The starting design is a 78-residue helical minibinder against N-acetylhexosamine 1-kinase from a Clostridiales bacterium.

Target sequence: MFDNQTNLGICVLDLDTVMPGLSLYDFGDAIRSGAVTAPEDEKDLSKVKLDIELYSEYTQGYLSTAGKSLTETEAQYMPFSAKLMTFECGMRFMTDFLDGDVYFHTDYPEHNLVRCRSQFALVKDIEKKMEQMQEITDKYYRRAIR

Starting binder sequence: ERSRDRVYRELMREVQKKMRRNGKGMSPETMRILRRFLRRLVKVLDDNDGVDDEELIEFLIDHLVDVFYQIFMFMDRR

Computed backbone of the complex, before any changes:
């Protein structure tokens, strides 16, 4: 899943190939990149939070168009998809750090490791807010399938 | 020499322990996928001198097991 690797290269973690819900991957990545309170390379991890209001707005928009296409189980796993894509992104940063910063642009030697720590901090906050996220998701899913 | 095998066995043991604590079995196919994934992870960590941040590695290992378990639960319930 790294863009700088050829089709013959090794993708360190192919989590999206073992979870074939492509629409959930797009949602989860949108939450990871768009519903967060701090930059992707934030060093002060206490500032890295899931933005629950942005989660609500993204979820409402997504389910208003895709909700009838999702099974109840797929909708139930939408908050998990955010955790999954955030965790995977963090691992991709760690992998690039280990490979010598060949895929992501970096401004200093441990920049990719800083990004990894920030993504994992976001994972922790998603875990804290999982019940809230689930309630929001369930609400908009029920509306969408009415 | 055997450090890669030791790390792999330790990770696999932790995954199996977490699966048993959740009261869920794992199919042979699921176990095969997990084994292949963990071998790739261990190889990357071993080949690149590793990350000198034990807290970060511990977080990775702890969450990898949970994430993989949740993916398998989703696939079984689809």
């Amino acid at each position: 899943m790294f863009d700088n690797q050829t089709n013959l290269g090794i993708c360190v973690l192919d989590l999206d190939t073992v979870m074939p819900g492509l629409s959930l991957y797009d949602f989860g990545d949108a939450i990871r990149s768009g519903a967060v309170t701090a930059p992707e390379d934030e060093k002060d991890l206490s500032k890295v939070k899931l933005d629950i209001e942005l989660y609500s707005e993204y979820t409402q928009g997504y389910l208003s168009t895709a909700g009838k296409s999702l099974t109840e189980t797929e909708a139930q796993y939408m908050p998990f998809s955010a955790k999954l894509m955030t965790f995977e992104c963090g691992m991709r940063f760690m992998t690039d750090f280990l490979d010598g910063d060949v895929y992501f642009h970096t401004d200093y030697p441990e920049h990719n490791l800083v990004r990894c720590r920030s993504q994992f901090a976001l994972v922790k906050d998603i875990e804290k807010k999982m019940e809230q996220m689930q309630e929001i998701t369930d609400k908009y899913y029920r509306r969408a399938i009415r | 020499e055997r450090s890669r095998d030791r790390v792999y066995r330790e990770l696999m043991r932790e995954v199996q322990k977490k699966m048993r604590r959740n009261g869920k079995g794992m199919s042979p196919e699921t176990m095969r996928i997990l084994r292949r994934f963990l071998r790739r992870l261990v190889k990357v960590l071993d080949d690149n001198d590793g990350v000198d941040d034990e807290e970060l590695i511990e977080f990775l290992i702890d969450h990898l097991v949970d994430v993989f378990y949740q993916i398998f639960m989703f696939m079984d319930r689809r």

The binder lays its third helix along a largely hydrophobic face that includes target Phe80, Phe87, Met94 and Phe120, while the end of its second helix rests on target Leu98. Binder Asp53 and Asp66 form salt bridges with target Arg117 and Lys83, respectively. All structures and binding effects described here are computed, not measured.

What happens with F59Y and M75Q, both in the third helix?

The modelled interaction gets weaker, and the starting design remains the parent sequence, the best so far and the base for further changes. Binder Phe59 sits among target Phe87, Phe120, Val123 and Lys124, and binder Met75 touches target Val18. Added polarity may suit neither site, but the variant cannot be placed reliably.

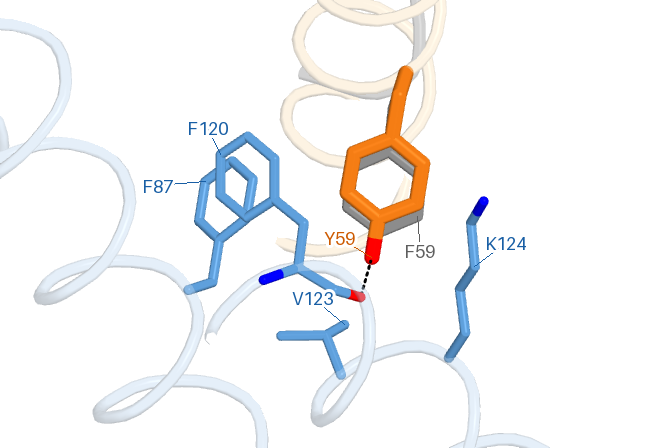
F59Y beside target Phe87, Phe120, Val123 and Lys124, with the old side chain gray, the new one orange and target residues blue. Dashes in these pictures mark polar contacts in a single prediction; the text counts only contacts that most of the models share.

How do the neighbouring changes H63R and L64I fare?

They are predicted to be advantageous and are carried forward. Binder Arg63 replaces histidine's hydrogen bond to target Glu127 with a salt bridge, and both positions stay against target Phe87. The charge pair is a plausible cause, though its effect cannot be separated from that of L64I.

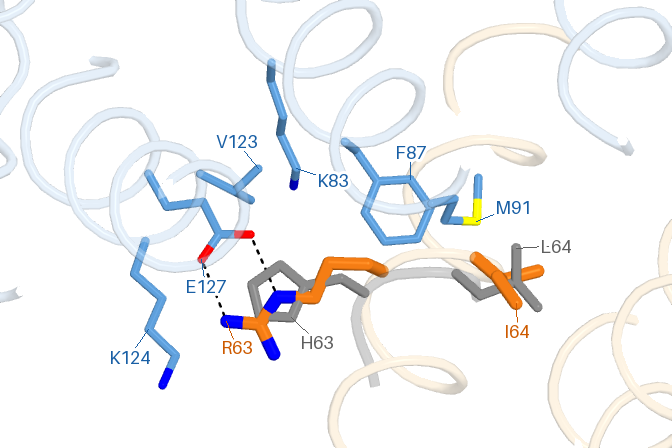
H63R and L64I near target Lys83, Phe87 and Glu127.

What do E29K in the second helix and R78K at the tail do?

The pair is predicted to be tolerated, without clear gain, so the parent sequence stands. Binder position 29 has no steady partner in this pose, and position 78 only grazes the target with either side chain.

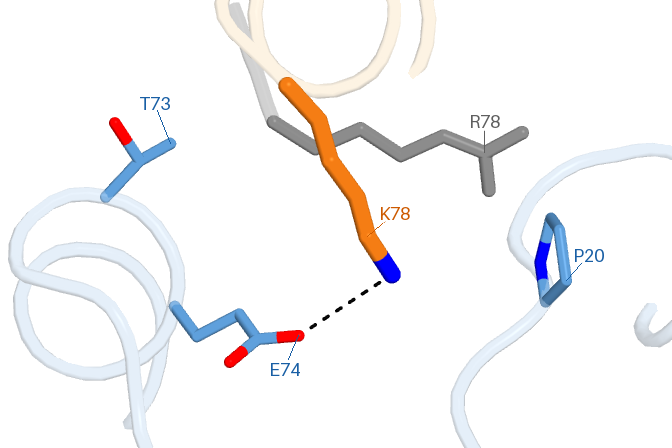
R78K near target Pro20, Thr73 and Glu74.

And if E29N is combined with F59M?

The modelled interaction weakens. Binder position 29 still makes no lasting contact. Binder Met59 lies against target Phe120, Val123 and Lys124 but misses Phe87, suggesting that a ring spans the two target phenylalanines better than a flexible chain does.

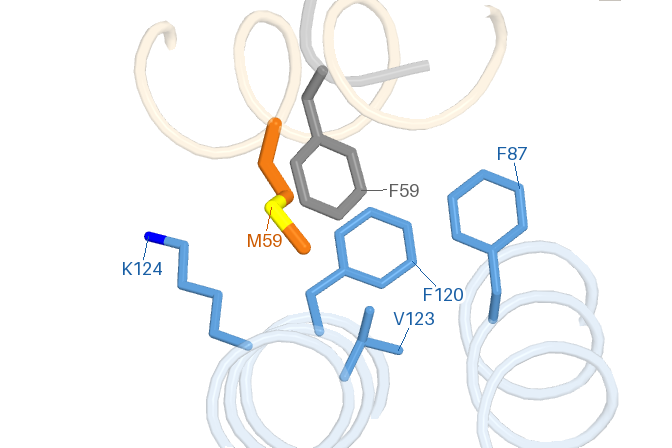
F59M among target Phe87, Phe120, Val123 and Lys124.

What comes of F37M in the second helix and L60I in the third?

The modelled interaction gets stronger, and this variant becomes the parent sequence. Binder Ile60 keeps target Phe87, Met94 and Phe120 and adds Met91, while position 37 gives up target Cys11 and Met91 for glancing contacts. The pose shifts, bringing binder Leu41 and Val44 onto target Val12, so either local fit or the new seating could be responsible.

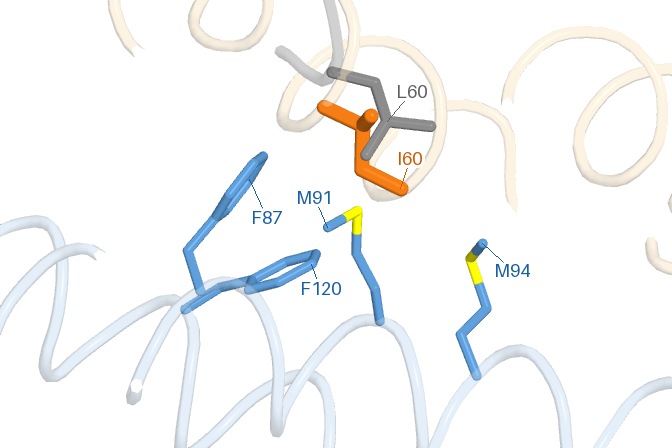
L60I with target Phe87, Met91, Met94 and Phe120.

How does the third helix take L56F and Q70W?

They are predicted to be severely damaging. Binder Leu56 fits against target Leu113, Cys116 and Phe120, and binder Gln70 against target Phe80. Large rings may crowd these sites, although there is no dependable pose to confirm it.

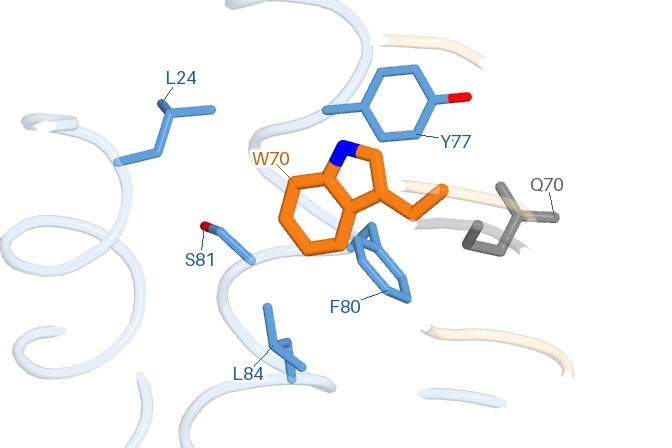
Q70W laid onto the parent's pose, near target Tyr77, Phe80 and Leu84.

What about V42Q in the second helix with R78Q at the tail?

The modelled interaction gets much stronger, and both changes are kept. Their own contacts do not explain it: binder position 42 has no steady partner before or after, and position 78 only brushes the target. The binder settles differently, however. Its second helix loses contacts with target Val12 and Asp14, and its Glu29 now reaches target Ser23 and Tyr25, a rearrangement that may underlie the gain.

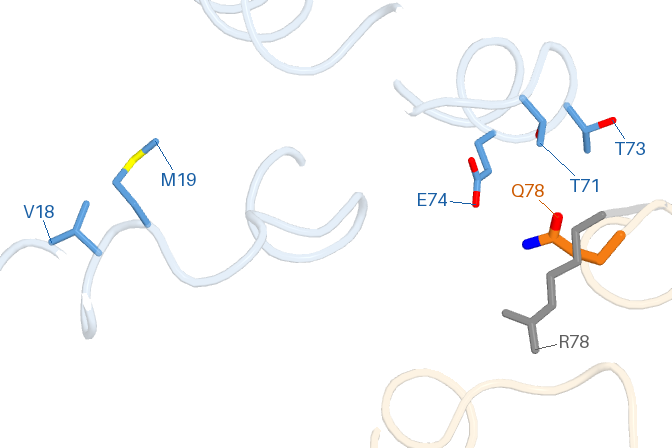
R78Q near target Thr71, Thr73 and Glu74.

What follows from D52E, I60K and I71F together?

The modelled interaction is far weaker, with no trustworthy pose. Binder Asp52 in the loop has no steady contact to lose, but Ile60 lies on target Met94 and Phe120, where burying a lysine's charge is probably costly. A ring replacing binder Ile71 might also fit poorly against target Phe80 and Leu84.

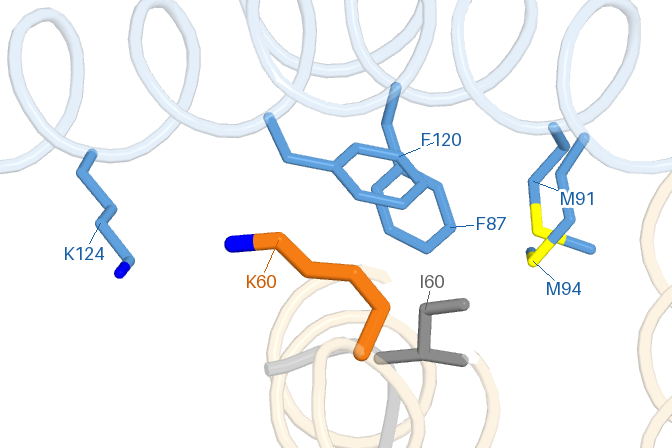
I60K with target Phe87, Met91, Met94 and Phe120.

How does a variant with D53E, F59H and Q70L compare?

This set is predicted to be highly damaging. It alters the binder loop's salt bridge to target Arg117, the ring beside target Phe87 and Phe120, and a contact with target Phe80. Polar histidine may be a poor substitute for phenylalanine, but the pose is too uncertain to assign blame.

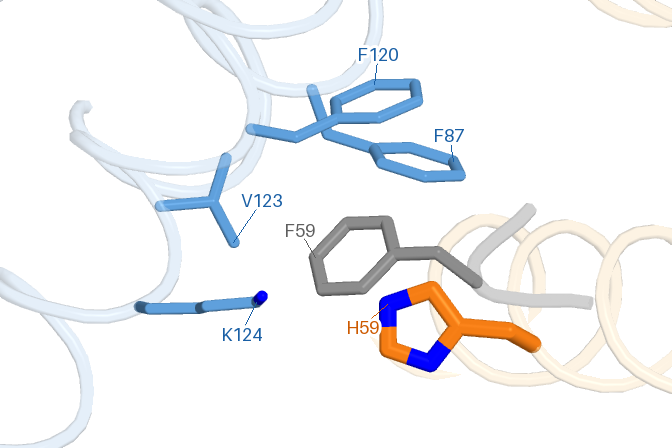
F59H laid onto the parent's pose, beside target Phe87, Phe120, Val123 and Lys124.

What does E29K do when paired with the loop change V51I?

The modelled interaction is essentially unchanged, and neither change is kept. Binder Lys29 turns a like-charge encounter with target Asp26 into a salt bridge but loses the hydrogen bond to target Ser23, perhaps an even trade. Binder Ile51 touches target Met94, Phe97 and Leu98 just as valine does.

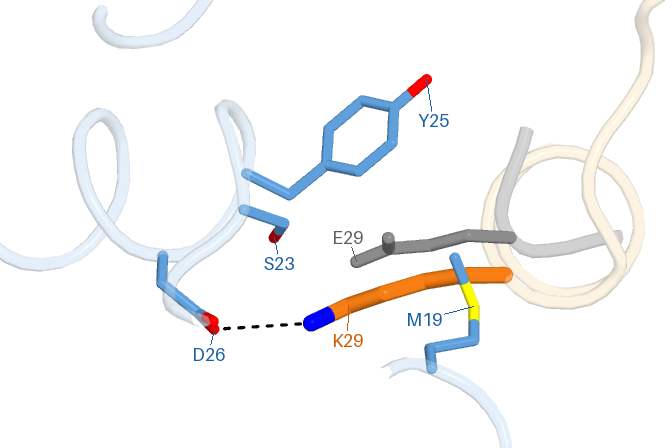
E29K beside target Ser23, Tyr25 and Asp26.

Where do V44T and D53K lead?

They lead to a much weaker modelled interaction. Reversing the charge at binder position 53 removes the salt bridge to target Arg117, whereas position 44 makes only light contact either way. The pose also moves, taking binder Glu29 off target Ser23 and Tyr25, so the cost may extend beyond one charge pair.

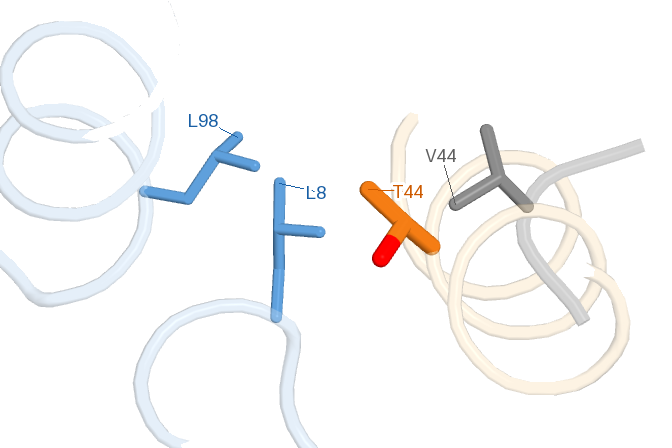
V44T near target Leu8 and Leu98, with the old binder laid onto the new pose.

What is the effect of M37V, R40D and F74Y?

The combination is predicted to be damaging. The shorter binder Val37 no longer reaches target Leu84 and Phe87, and binder Asp40 faces target Glu88 with a like charge where arginine makes a salt bridge. Binder Tyr74 keeps all of phenylalanine's partners, making the second-helix changes the likelier causes.

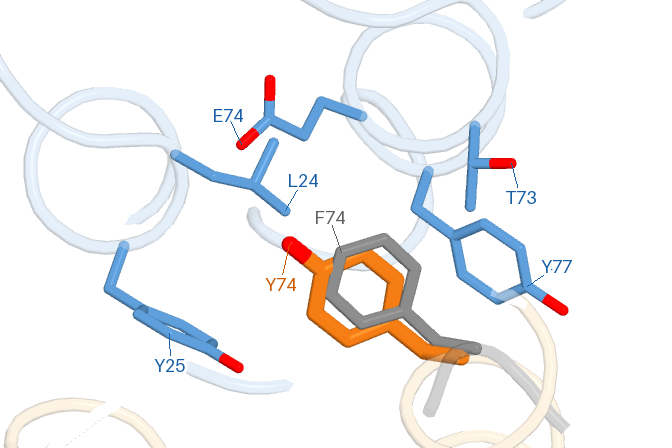
F74Y among target Leu24, Thr73, Glu74 and Tyr77.

How do K17R, V67I and Q70T turn out?

Together they are predicted to be advantageous, and they enter the parent sequence. Binder Ile67, one carbon larger than valine, extends from target Phe80 to Lys83 and Phe87. Binder Thr70 keeps target Phe80 and adds Tyr77. Position 17, in the binder's first helix, has no steady contact, so fuller third-helix packing is the likely explanation.

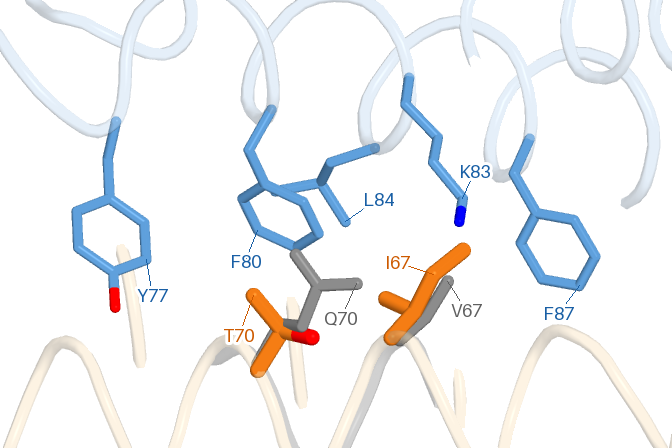
V67I and Q70T against target Tyr77, Phe80, Lys83 and Phe87.

What if the second helix receives R40M, L41G and K43T?

The modelled interaction gets far weaker. The salt bridges from binder Arg40 to target Glu88 and from binder Lys43 to target Asp99 both disappear. Binder Leu41 only skims target Met91, but glycine in its place may loosen the helix itself.

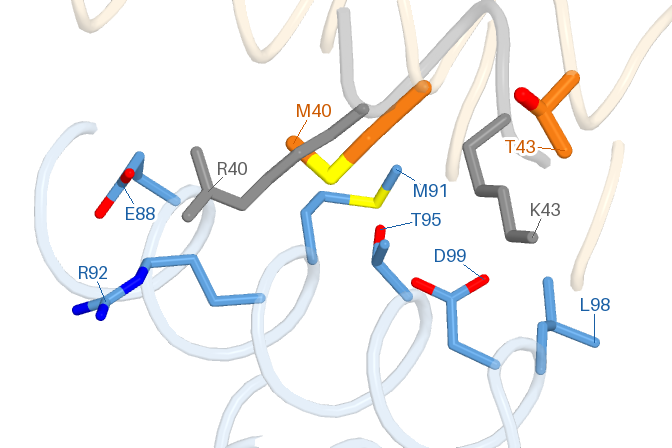
R40M and K43T near target Glu88, Met91, Thr95 and Asp99.

How do F68L and I71T in the third helix perform?

They are predicted to be very damaging. Binder position 68 has no stable target contact with either residue. The smaller, polar binder Thr71 merely grazes target Val18 and Phe80, whereas isoleucine sits firmly on target Phe80 and Leu84. Lost hydrophobic packing is a likely cause, and binder Glu29 loses its contacts too.

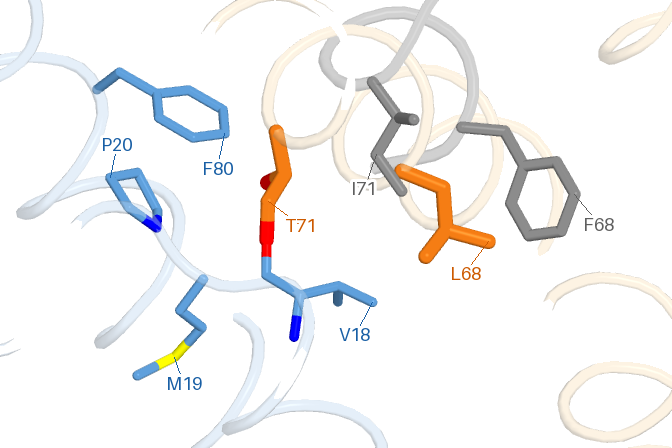
I71T and F68L with target Val18, Met19, Pro20 and Phe80, the old binder laid onto the new pose.

What do E29R and G50I bring, at opposite ends of the second helix?

The modelled interaction becomes much weaker. Neither new side chain holds a contact, and the pose shifts, pulling binder Thr30 and Ile33 off target Tyr25. Binder Gly50, which lightly touches target Phe97, may permit a turn into the loop that isoleucine resists.

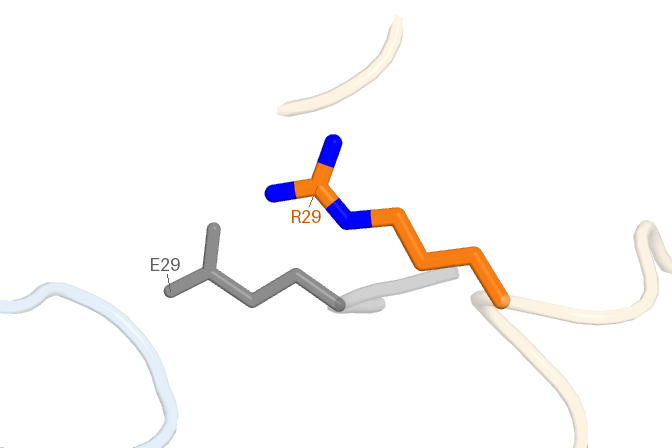
E29R with the old binder laid onto the new pose and no target residue near enough to draw.

And E29R alongside R40M?

This pair is predicted to be damaging. Binder Arg29 keeps target Ser23 and Tyr25 and gains a salt bridge to Asp26. Binder Met40 preserves its packing but cannot pair with the charge of target Glu88, and binder Asp53 loses its bridge to target Arg117. These losses appear to outweigh the new bridge.

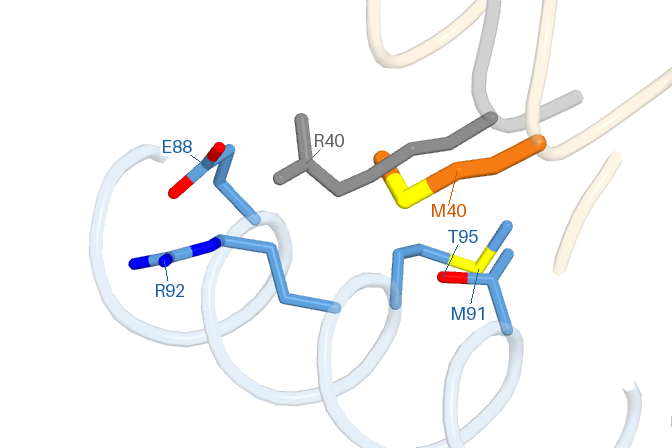
R40M beside target Glu88, Met91, Arg92 and Thr95.

What results from R40M and K43T with R77L?

The modelled interaction gets weaker. Binder positions 40 and 43 retain their packing but lose the bridges to target Glu88 and Asp99, while binder Leu77 settles on target Thr73. The drop is smaller than when L41G accompanies the same pair, hinting that the glycine carries its own cost.

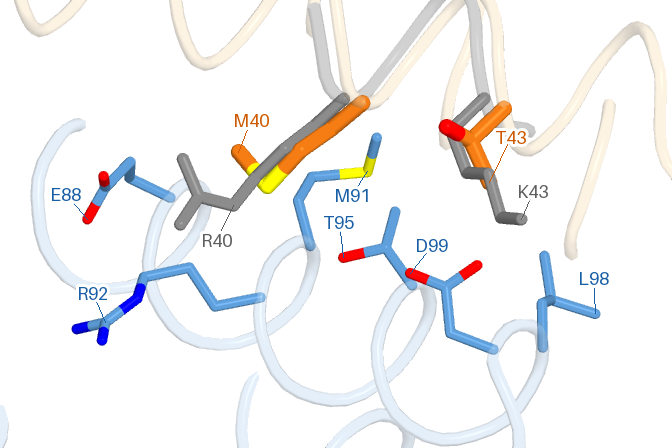
R40M and K43T with target Glu88, Thr95, Leu98 and Asp99.

What happens when M37L in the second helix joins I71T in the third?

The modelled interaction gets much weaker, and the parent sequence stays as it is. Binder Met37 rests on target Leu84, Phe87 and Glu88, whereas leucine only brushes target Val12 and Leu13. Binder Thr71 again gives up isoleucine's close fit against target Phe80 and Leu84 for glancing contacts. The pose shifts, and binder Glu29 comes away from target Ser23 and Tyr25. Both variants containing I71T fare very poorly, which suggests that this site needs a hydrophobic side chain, though M37L may add to the loss.

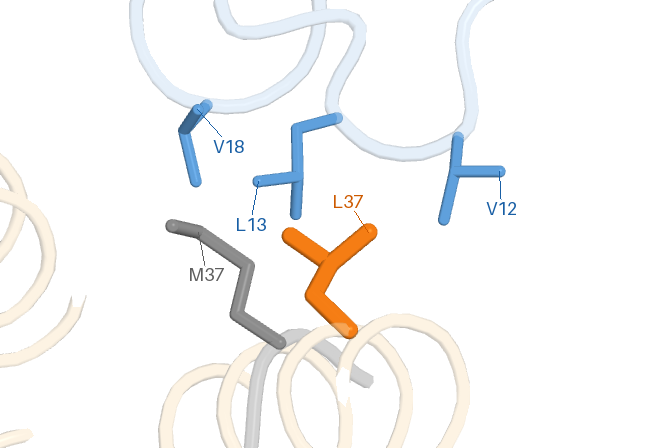
M37L near target Val12, Leu13 and Val18, with the old binder laid onto the new pose.

Which design comes out best overall?

It is the variant carrying K17R, F37M, V42Q, L60I, H63R, L64I, V67I, Q70T and R78Q. Its modelled interaction is far stronger than the starting design's, and its interface is predicted with confidence.

Final binder sequence: ERSRDRVYRELMREVQRKMRRNGKGMSPETMRILRRMLRRLQKVLDDNDGVDDEELIEFIIDRIVDIFYTIFMFMDRQ

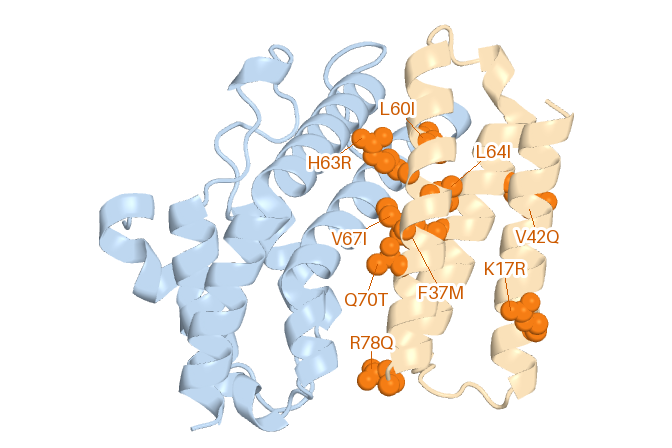
The final complex, with the target pale blue, the binder pale orange and side chains that differ from the start as orange spheres.

So what does this target want from a binder?

The predictions favor a hydrophobic stripe along the binder's third helix. Leu56, an aromatic Phe59, Ile60 and Ile64 cover the target patch formed by Phe87, Met94 and Phe120. Binder Ile67, a compact Thr70 and Ile71 surround target Phe80, and binder Phe74 reaches target Leu24 and Tyr77. From the second helix, binder Met37 meets target Leu84 and Phe87, while binder Glu29, Thr30 and Ile33 gather around target Tyr25.

Around that core, the predictions favor complementary charges. On the binder's side, Arg36 and Arg40 pair with target Glu88, Lys43 with target Asp99, Arg63 with target Glu127, Asp53 with target Arg117, and Asp66 with target Lys83.

They disfavor replacing binder Phe59, placing charge at 60 or polarity at 71, adding large rings at 56 and 70, removing the positive charges at 40 and 43, and reversing the charge at 53. Introducing glycine at 41 or replacing it at 50 also looks risky. Each of these lessons is inferred from changes made in groups, and even positions that hardly touch the target may alter how the whole binder is predicted to sit.